# Designing a minibinder against an Erwinia acetyltransferase

An arginine sits near the start of a helix on our target, a GNAT family acetyltransferase from an unclassified Erwinia. It offers a binder both a positively charged tip and a long hydrocarbon stem, and our 67-residue minibinder docks around it.

Target sequence: MSNAVNNVQVREATSGDIPSLLSLLAKYHTNTISDHERDQGFVTTNINAEQLASLIADERGVIVSSDADGRVVGFIIAGSWQFLSRWPMFEYMAGELDKYQVGGLTLNVDNSYQYGPICVDSAWRGRGLAEAMIDAHCAIFRQKYKVLVTFVNEINPRSMHFHLNKVGLASAGGFSFNNNQYQMLVRML

Starting binder: MEEEVRRVMEKMLEILKDPRFWSLSKEERQDFIQEIYRIAYKEFGDDPELRERLLQFFMMIEEMIEN

This is the structural model for those sequences.
Amino acid sequence: MSNAVNNVQVREATSGDIPSLLSLLAKYHTNTISDHERDQGFVTTNINAEQLASLIADERGVIVSSDADGRVVGFIIAGSWQFLSRWPMFEYMAGELDKYQVGGLTLNVDNSYQYGPICVDSAWRGRGLAEAMIDAHCAIFRQKYKVLVTFVNEINPRSMHFHLNKVGLASAGGFSFNNNQYQMLVRML
Amino acid sequence: MEEEVRRVMEKMLEILKDPRFWSLSKEERQDFIQEIYRIAYKEFGDDPELRERLLQFFMMIEEMIEN
Repeated sequence: MSNAVNNVQVREATSGDIPSLLSLLAKYHTNTISDHERDQGFVTTNINAEQLASLIADERGVIVSSDADGRVVGFIIAGSWQFLSRWPMFEYMAGELDKYQVGGLTLNVDNSYQYGPICVDSAWRGRGLAEAMIDAHCAIFRQKYKVLVTFVNEINPRSMHFHLNKVGLASAGGFSFNNNQYQMLVRML
Repeated sequence: MEEEVRRVMEKMLEILKDPRFWSLSKEERQDFIQEIYRIAYKEFGDDPELRERLLQFFMMIEEMIEN
């Protein structure tokens, strides 16, 4: 029942988690299958300790799974369009939101936010940790936002399958950016 | 190019029948599938119809290797 996850805690990150988060982010980036995915995973490539601290303190945007020793074994990072628009892809998408409808709602920077990346360390996969972190994240973010938004490069069928079939996101439509094909995936919170 | 995409799909289905593929870990199987997809995507992905067929097929493969 819960014995396999008894010593794993899903919780909001604190500033004390930042060294462990940076370590796992670096491992996640190194384990990305191709340079195209790393180039398109802007947050994992370019987020630093100060930016993580800001997401934790100001936006409640970081959920972790931690083991019995307090080590981070999984994370979600999410943030406002205002924070993320420092990256060109998110700046582009923030300017395109009003072209999309979700549940009769026209998207904008106030009613939506960008979710991702999500990572579970390979030794801890298959235990429902990603789903638990997503649930904890959504419980926090529904207090401020109505729509979760992410995008997945169509070159990555694993991520596409995960978000569509396991997380239950829906496609709001495809778009092109920097010669790559993406799907915008969404969920009413 | 449609015949070539069909050959990729047929080859992938033959891989799924190979016991050596199933001796890999779940993560290793997923990485292997992802690499085959990227090669096919690079070769055929400029054609929107073929790109969509490849994506749908490989998403089905990801579901099949979930366990």

Every structure and outcome here is an in silico prediction, with nothing measured at the bench.

The arginine is the target's R158, which shares its helix with P157, M160, H161, L164 and K166. Just before that helix runs a loop carrying E154, I155 and N156. The binder's helix 3 lies against this loop and R158, while its helix 4 follows the target's helix. Each trial makes one or two swaps in the incumbent, the best design so far.

## Helix 3 beside R158

Against the target, Q30->L in trial 1 makes for a worse predicted binder. The binder's Q30 packs against the target's R158 and hydrogen-bonds to it through its own backbone. Leucine keeps the packing but loses the bond, perhaps through a small shift in pose. The binder's E27 gains a salt bridge to R158, and its E66 now touches the target's H161, evidently without making up the difference.

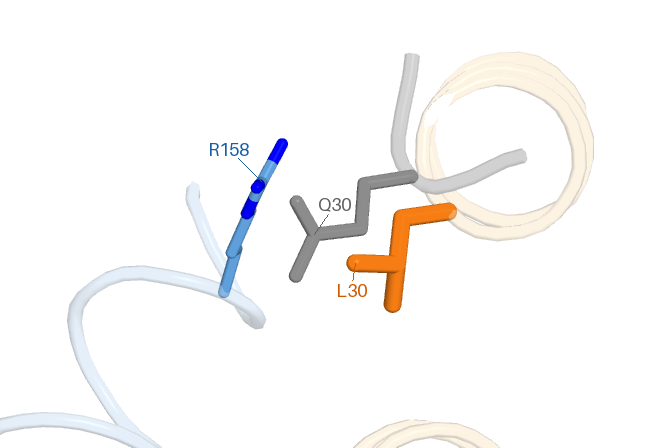
Q30->L beside the target's R158, with the old side chain in gray, the new one in orange and target residues in blue. Only one of the repeated predictions is pictured each time, with dashes for its possible hydrogen bonds; the text goes by what most predictions agree on, which may be fewer bonds.

Trial 2 combines R7->K with Q30->L, and the computed verdict is detrimental. Position 7, on helix 1, has no stable contact with the target either way. L30 again loses the bond to R158 while E27 gains its salt bridge. The binder's Q34 trades a hydrogen bond to the target's I155 backbone for one to N156, its E62 bonds to the R158 backbone, and its F58 leaves P157. The starting design remains the incumbent.

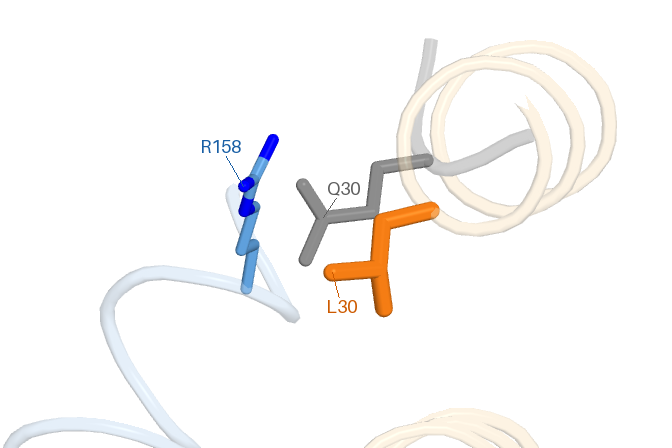
Q30->L next to the target's R158.

If the binder is edited by Q34->W, as in trial 3, it is expected to bind much less strongly. Q34 hydrogen-bonds to the backbone of the target's I155, and with tryptophan there the complex can no longer be modelled confidently. The large, rigid ring system probably cannot fit where the slender glutamine does.

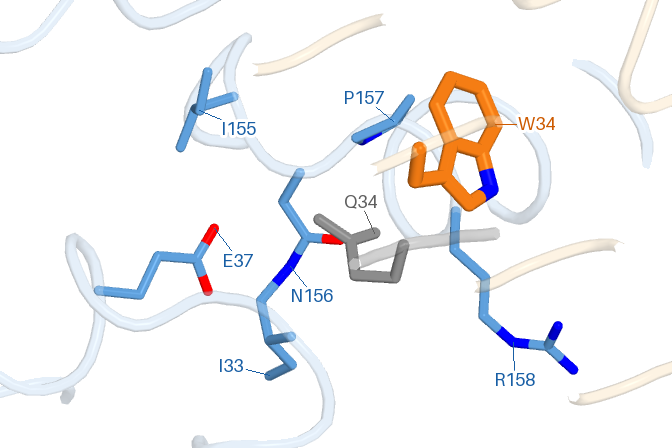
Q34->W among the target's I155, N156, P157 and R158.

## The E154 loop and the helix that follows

Introduced into the incumbent in trial 4, Y41->M and R51->L produce a large loss in predicted binding. Y41, on helix 3, rests on the target's E154 and I155. R51, on helix 4, forms a salt bridge with E154 and leans on Q181. The variant has no reliable placement. It lacks both the flat ring and the positive charge that meet E154, and either loss could matter.

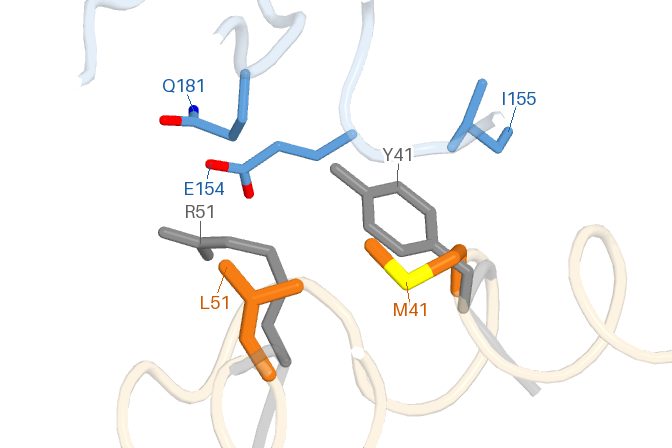
Y41->M and R51->L, overlaid on the earlier pose, with the target's E154, I155 and Q181.

The outcome of Q34->E with E62->I, in trial 5, is a predicted gain in binding. Position 34 gives up its bond to the I155 backbone, packs on the target's P157 and R158, and forms a salt bridge with R158. On helix 4, I62 touches P157, R158 and H161 just as glutamate did, though the binder's F58 loses touch with P157.

Plausibly, the acid is now better placed for the arginine's tip, while isoleucine suits the proline ring and arginine stem. The swaps arrive together, so neither can claim the credit. Both are carried forward in the new incumbent.

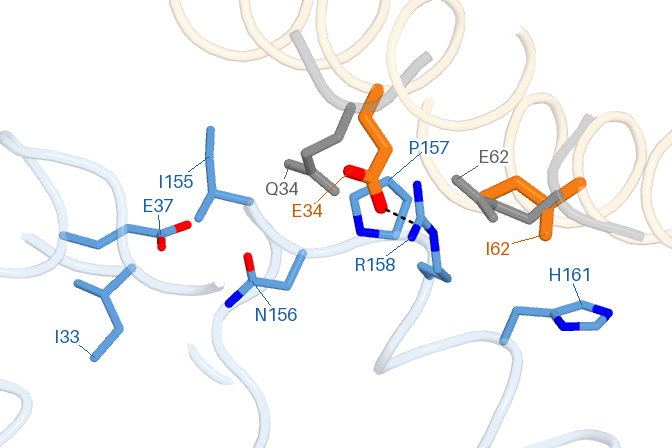
Q34->E and E62->I around the target's I155, P157, R158 and H161.

Swap in Y37->H and R51->Q for trial 6, and the binder ends up far weaker in prediction. The binder's Y37 hydrogen-bonds to the target's E154 backbone and covers E154, I155 and P157. Histidine is shorter and may not span that stretch, while glutamine cannot reproduce R51's salt bridge. No convincing complex emerges to separate the two effects.

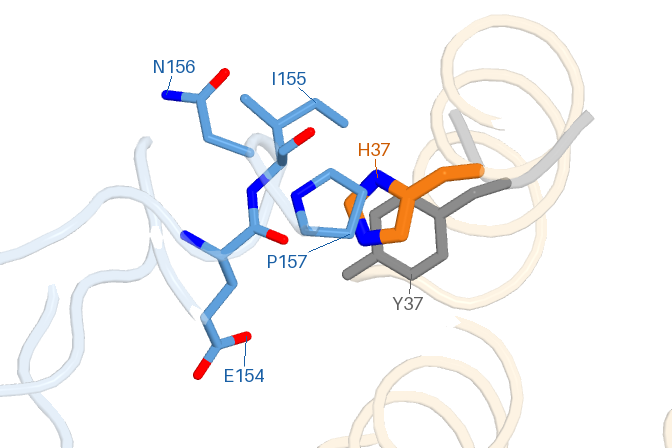
Y37->H, overlaid on the earlier pose, with the target's E154, I155, N156 and P157.

Against the target, M59->V in trial 7 makes for a much worse modelled binder. M59 extends from helix 4 onto the target's M160, H161 and L164, a largely nonpolar patch. With valine, the docking becomes uncertain. Being hydrophobic is apparently not enough: valine is short, and its branch next to the backbone is also less comfortable in a helix.

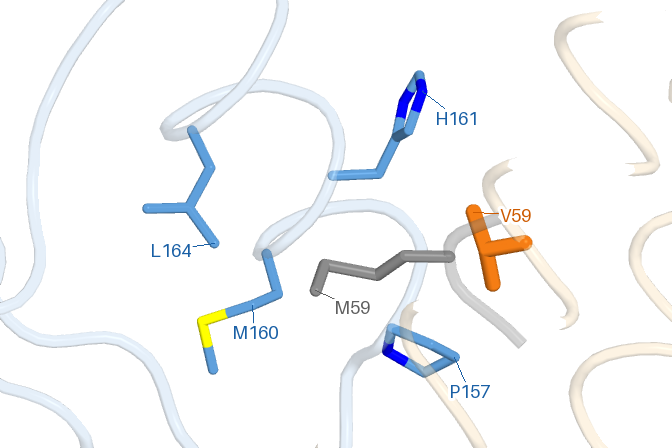
M59->V, overlaid on the earlier pose, facing the target's P157, M160, H161 and L164.

For trial 8, Y37->H plus E63->D, the predicted verdict is strongly detrimental. Besides replacing the tyrosine on the E154 loop, this shortens the helix 4 acid that packs against and hydrogen-bonds to the target's H161. Again there is no dependable pose. Histidine at 37 is common to this trial and trial 6, which casts suspicion on it without isolating it.

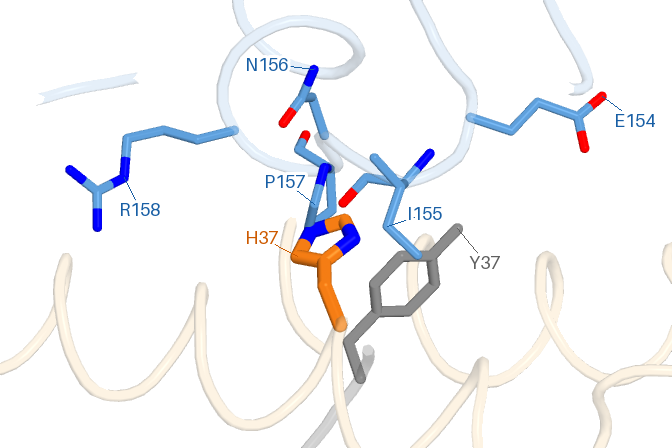
Y37->H, overlaid on the earlier pose, beside the target's E154 through R158.

## The flanks at I155 and H161

If the incumbent is edited by Q30->W and R38->N, as in trial 9, it is predicted to bind less strongly. W30 packs on the target's R158, as glutamine does. The bigger contact change is at 38, where the binder's arginine forms a salt bridge with the target's E37, packs on I155, and hydrogen-bonds to N156 and the I155 backbone. Asparagine only grazes I155. Lost reach and charge are a likely cause, though tryptophan may contribute.

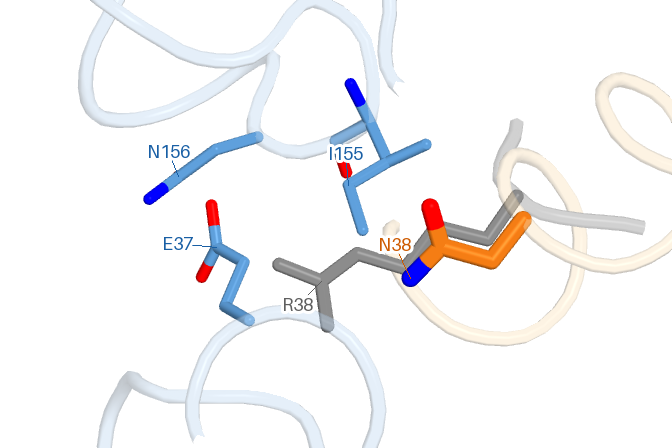
R38->N near the target's E37, I155 and N156.

Introduced into the incumbent in trial 10, M59->L and E63->D produce no net change in computed binding. L59 still packs on the target's M160 and H161 but no longer reaches L164. D63 keeps both the packing and the hydrogen bond with H161, while the binder's L55 slips off P157. Leucine seems long enough where valine was not, and aspartate is tolerable in this company. The incumbent stays.

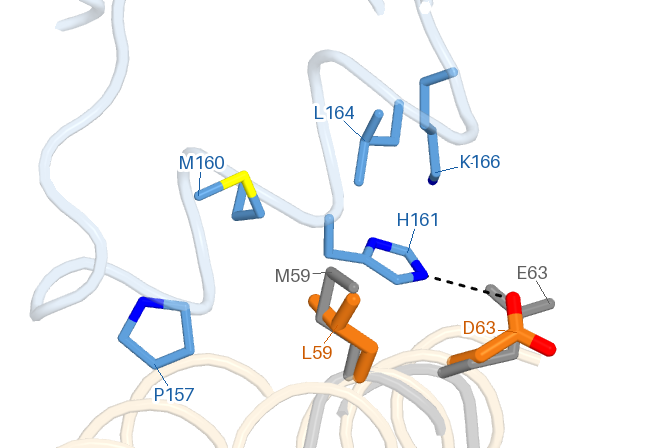
M59->L and E63->D along the target's M160, H161, L164 and K166.

The outcome of R51->H with E63->D, in trial 11, is a large predicted loss of binding, and the binder finds no trustworthy placement. Since D63 was tolerated in trial 10, position 51 is the likelier cause. Histidine is short and mostly uncharged, a poor substitute for an arginine paired with the target's E154.

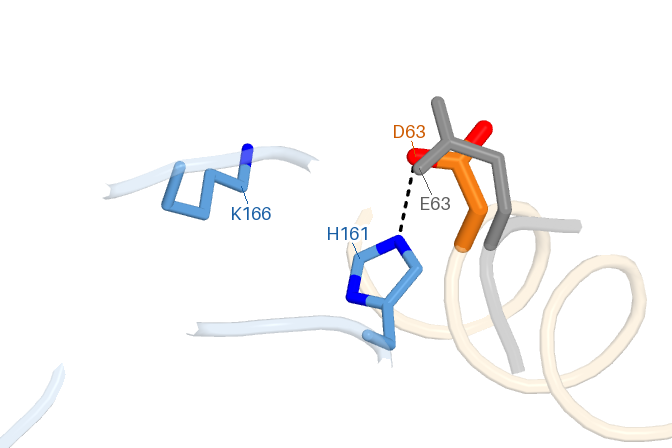
E63->D beside the target's H161 and K166.

## Around P157 and along the loop

Swap in E34->W and K42->L for trial 12, and the binder is expected to end up much weaker. The binder's K42 only brushes the target's H36, whereas E34 packs on P157 and pairs with R158. The variant cannot be docked with confidence. This echoes trial 3, so tryptophan's bulk is the natural suspect, now joined by the loss of a salt bridge.

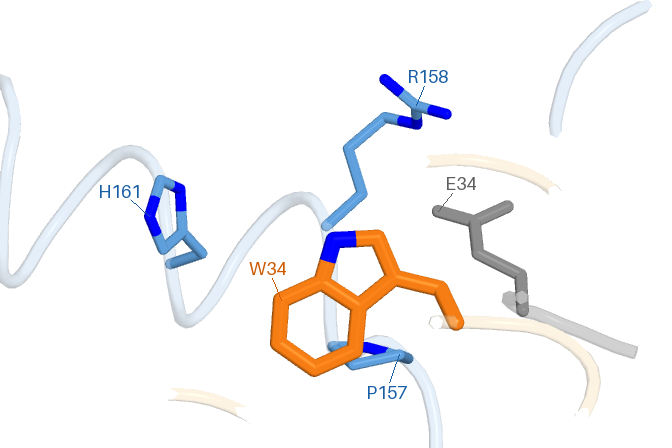
E34->W against the target's P157, R158 and H161.

Against the target, L55->Q with E63->I in trial 13 makes for a far worse predicted binder. L55, on helix 4, sits on the target's P157 and M160, where a polar amide would probably be ill at ease. Isoleucine at 63, meanwhile, has no side-chain group to hydrogen-bond with H161. No credible pose results, and either swap could be responsible.

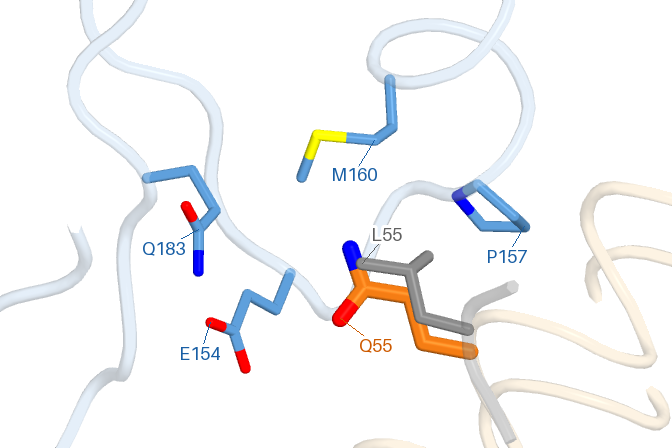
L55->Q near the target's E154, P157, M160 and Q183.

Trial 14 tests Y41->K alone, and the modelled verdict is strongly detrimental. In the incumbent, Y41 hydrogen-bonds to the target's E154 and packs on both E154 and I155. Lysine could in principle pair with that acid, yet the complex loses its well-defined arrangement. The broad aromatic surface appears to matter more here than a complementary charge.

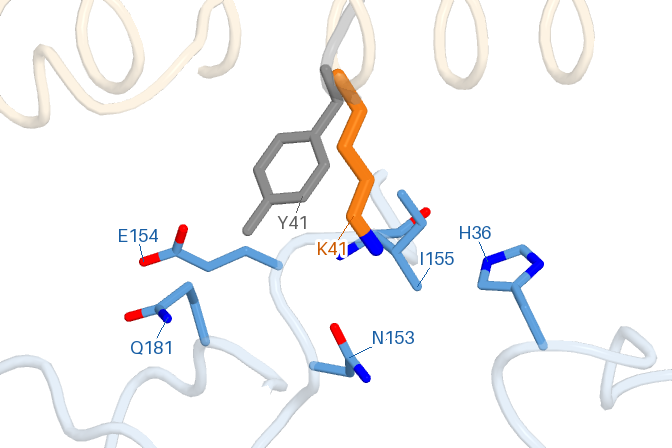
Y41->K, overlaid on the earlier pose, near the target's H36, E154, I155 and Q181.

If the incumbent is edited by Q30->E and Y41->D, as in trial 15, it is predicted to bind far less strongly. Q30 packs on the target's R158, so an acid there looks reasonable. Aspartate at 41, however, removes the ring and puts a negative charge near E154. That would fit trial 14, but with two swaps and no reliable structure, the effect of E30 is unknown.

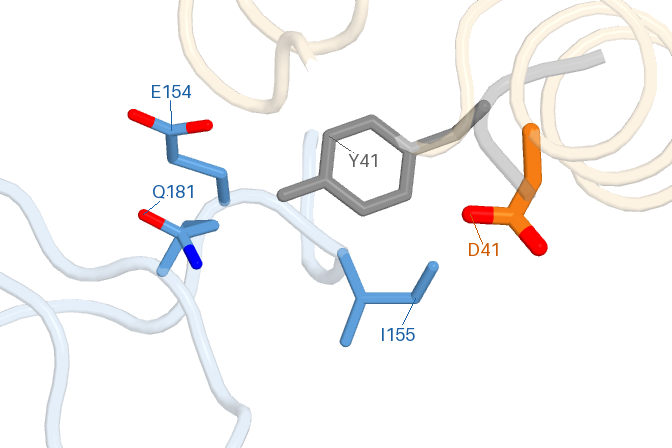
Y41->D, overlaid on the earlier pose, with the target's E154, I155 and Q181.

Introduced into the incumbent in trial 16, E34->Y produces a large loss in computed binding. Tyrosine still packs on the target's P157 and R158, but the salt bridge is gone, and the binder's L55 and I62 both lose contact with P157. The ring may be nudging helix 4 away, consistent with tryptophan's troubles at this position.

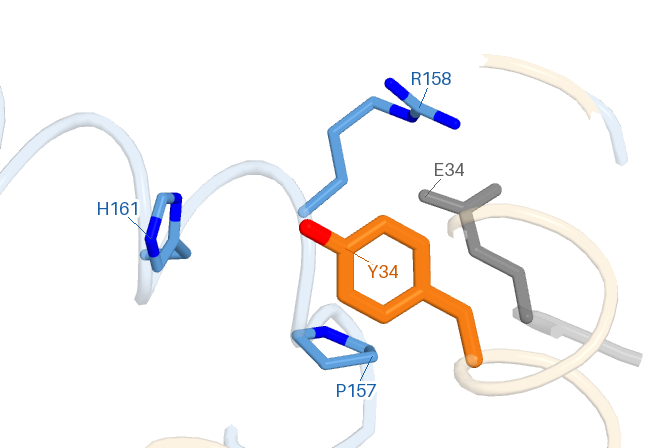
E34->Y against the target's P157, R158 and H161.

## On and off the contact face

The outcome of I39->A with M64->R, in trial 17, is a gain in predicted binding. Neither position 39 on helix 3 nor position 64 on helix 4 makes steady contact with the target, before or after, so the contacts do not explain it. Both swaps replace hydrophobic side chains and might alter how the binder's helices settle. The pair joins the incumbent.

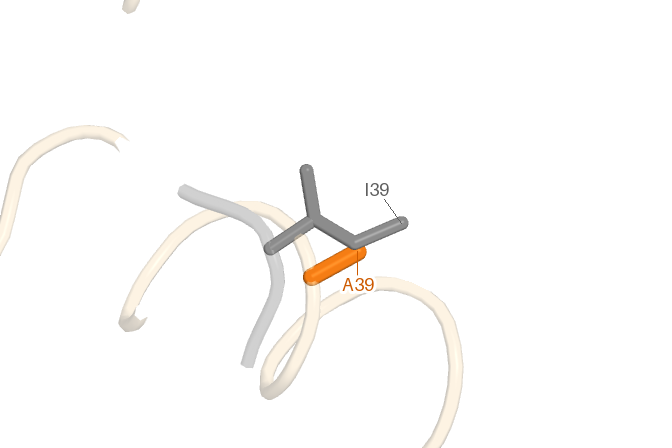
I39->A, with no target residue close enough to draw.

Swap in Q30->L for trial 18, and the binder ends up stronger in prediction. As in trial 1, leucine packs on the target's R158, the backbone hydrogen bond disappears, and the binder's E27 gains a salt bridge to R158. These shared changes cannot explain the opposite outcome. The binder now carries E34, A39, I62 and R64, which may change what suits position 30. L30 is kept.

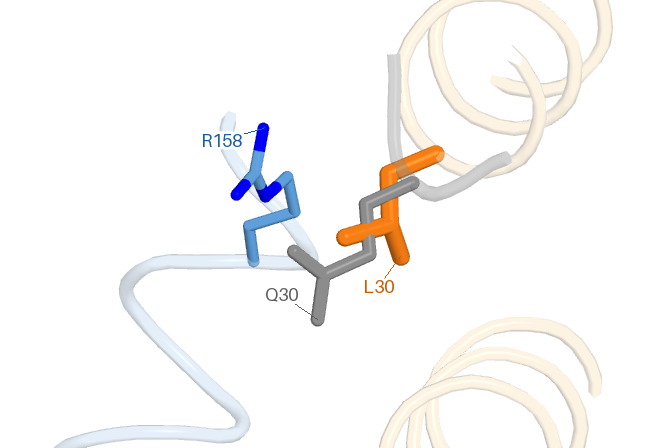
Q30->L alongside the target's R158.

## What the target wants

The best design overall comes from trial 18. It carries Q30->L, Q34->E, I39->A, E62->I and M64->R, has a confidently modelled interface, and is predicted to bind far better than the start.

Final binder: MEEEVRRVMEKMLEILKDPRFWSLSKEERLDFIEEIYRAAYKEFGDDPELRERLLQFFMMIIERIEN

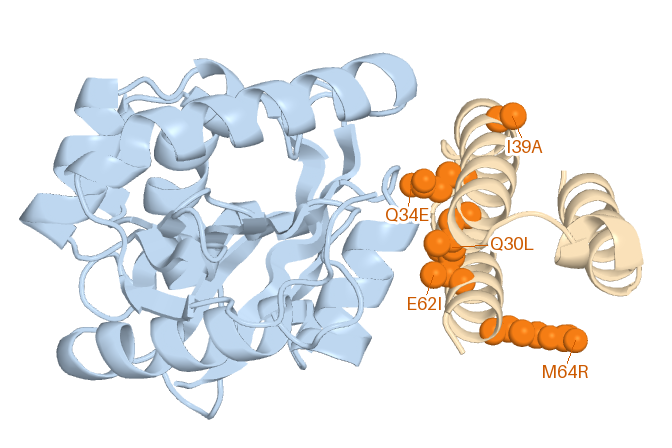
The final complex, with the target pale blue, the binder pale orange and the side chains that differ from the start as orange spheres.

Around the target's R158, the predictions favor acids for its charge and nonpolar side chains for packing. The binder's E27 and E34 form the salt bridges, with E27 also reaching the target's R125, while L30 and I62 pack alongside. Leucine at 30 helps only in the later background.

At the target's E154 loop, they favor tyrosines at binder positions 37 and 41 and arginines at 38 and 51. R38 bonds to the target's H36, N156 and I155 backbone, and R51 pairs with E154. Of these four positions, only 41 was changed alone, so the case for the others is less direct.

Along the target's helix, they favor leucine at binder position 55 and a nonpolar side chain with reach at 59, either methionine or probably leucine. An acid at 63 bonds to the target's H161, and the untested E66 pairs with K166.

The predictions argue against bulky aromatics at 34, valine at 59 and giving up the ring at 41. More tentatively, they discourage histidine at 37, a polar residue at 55, and shorter, uncharged replacements for the arginines at 38 and 51.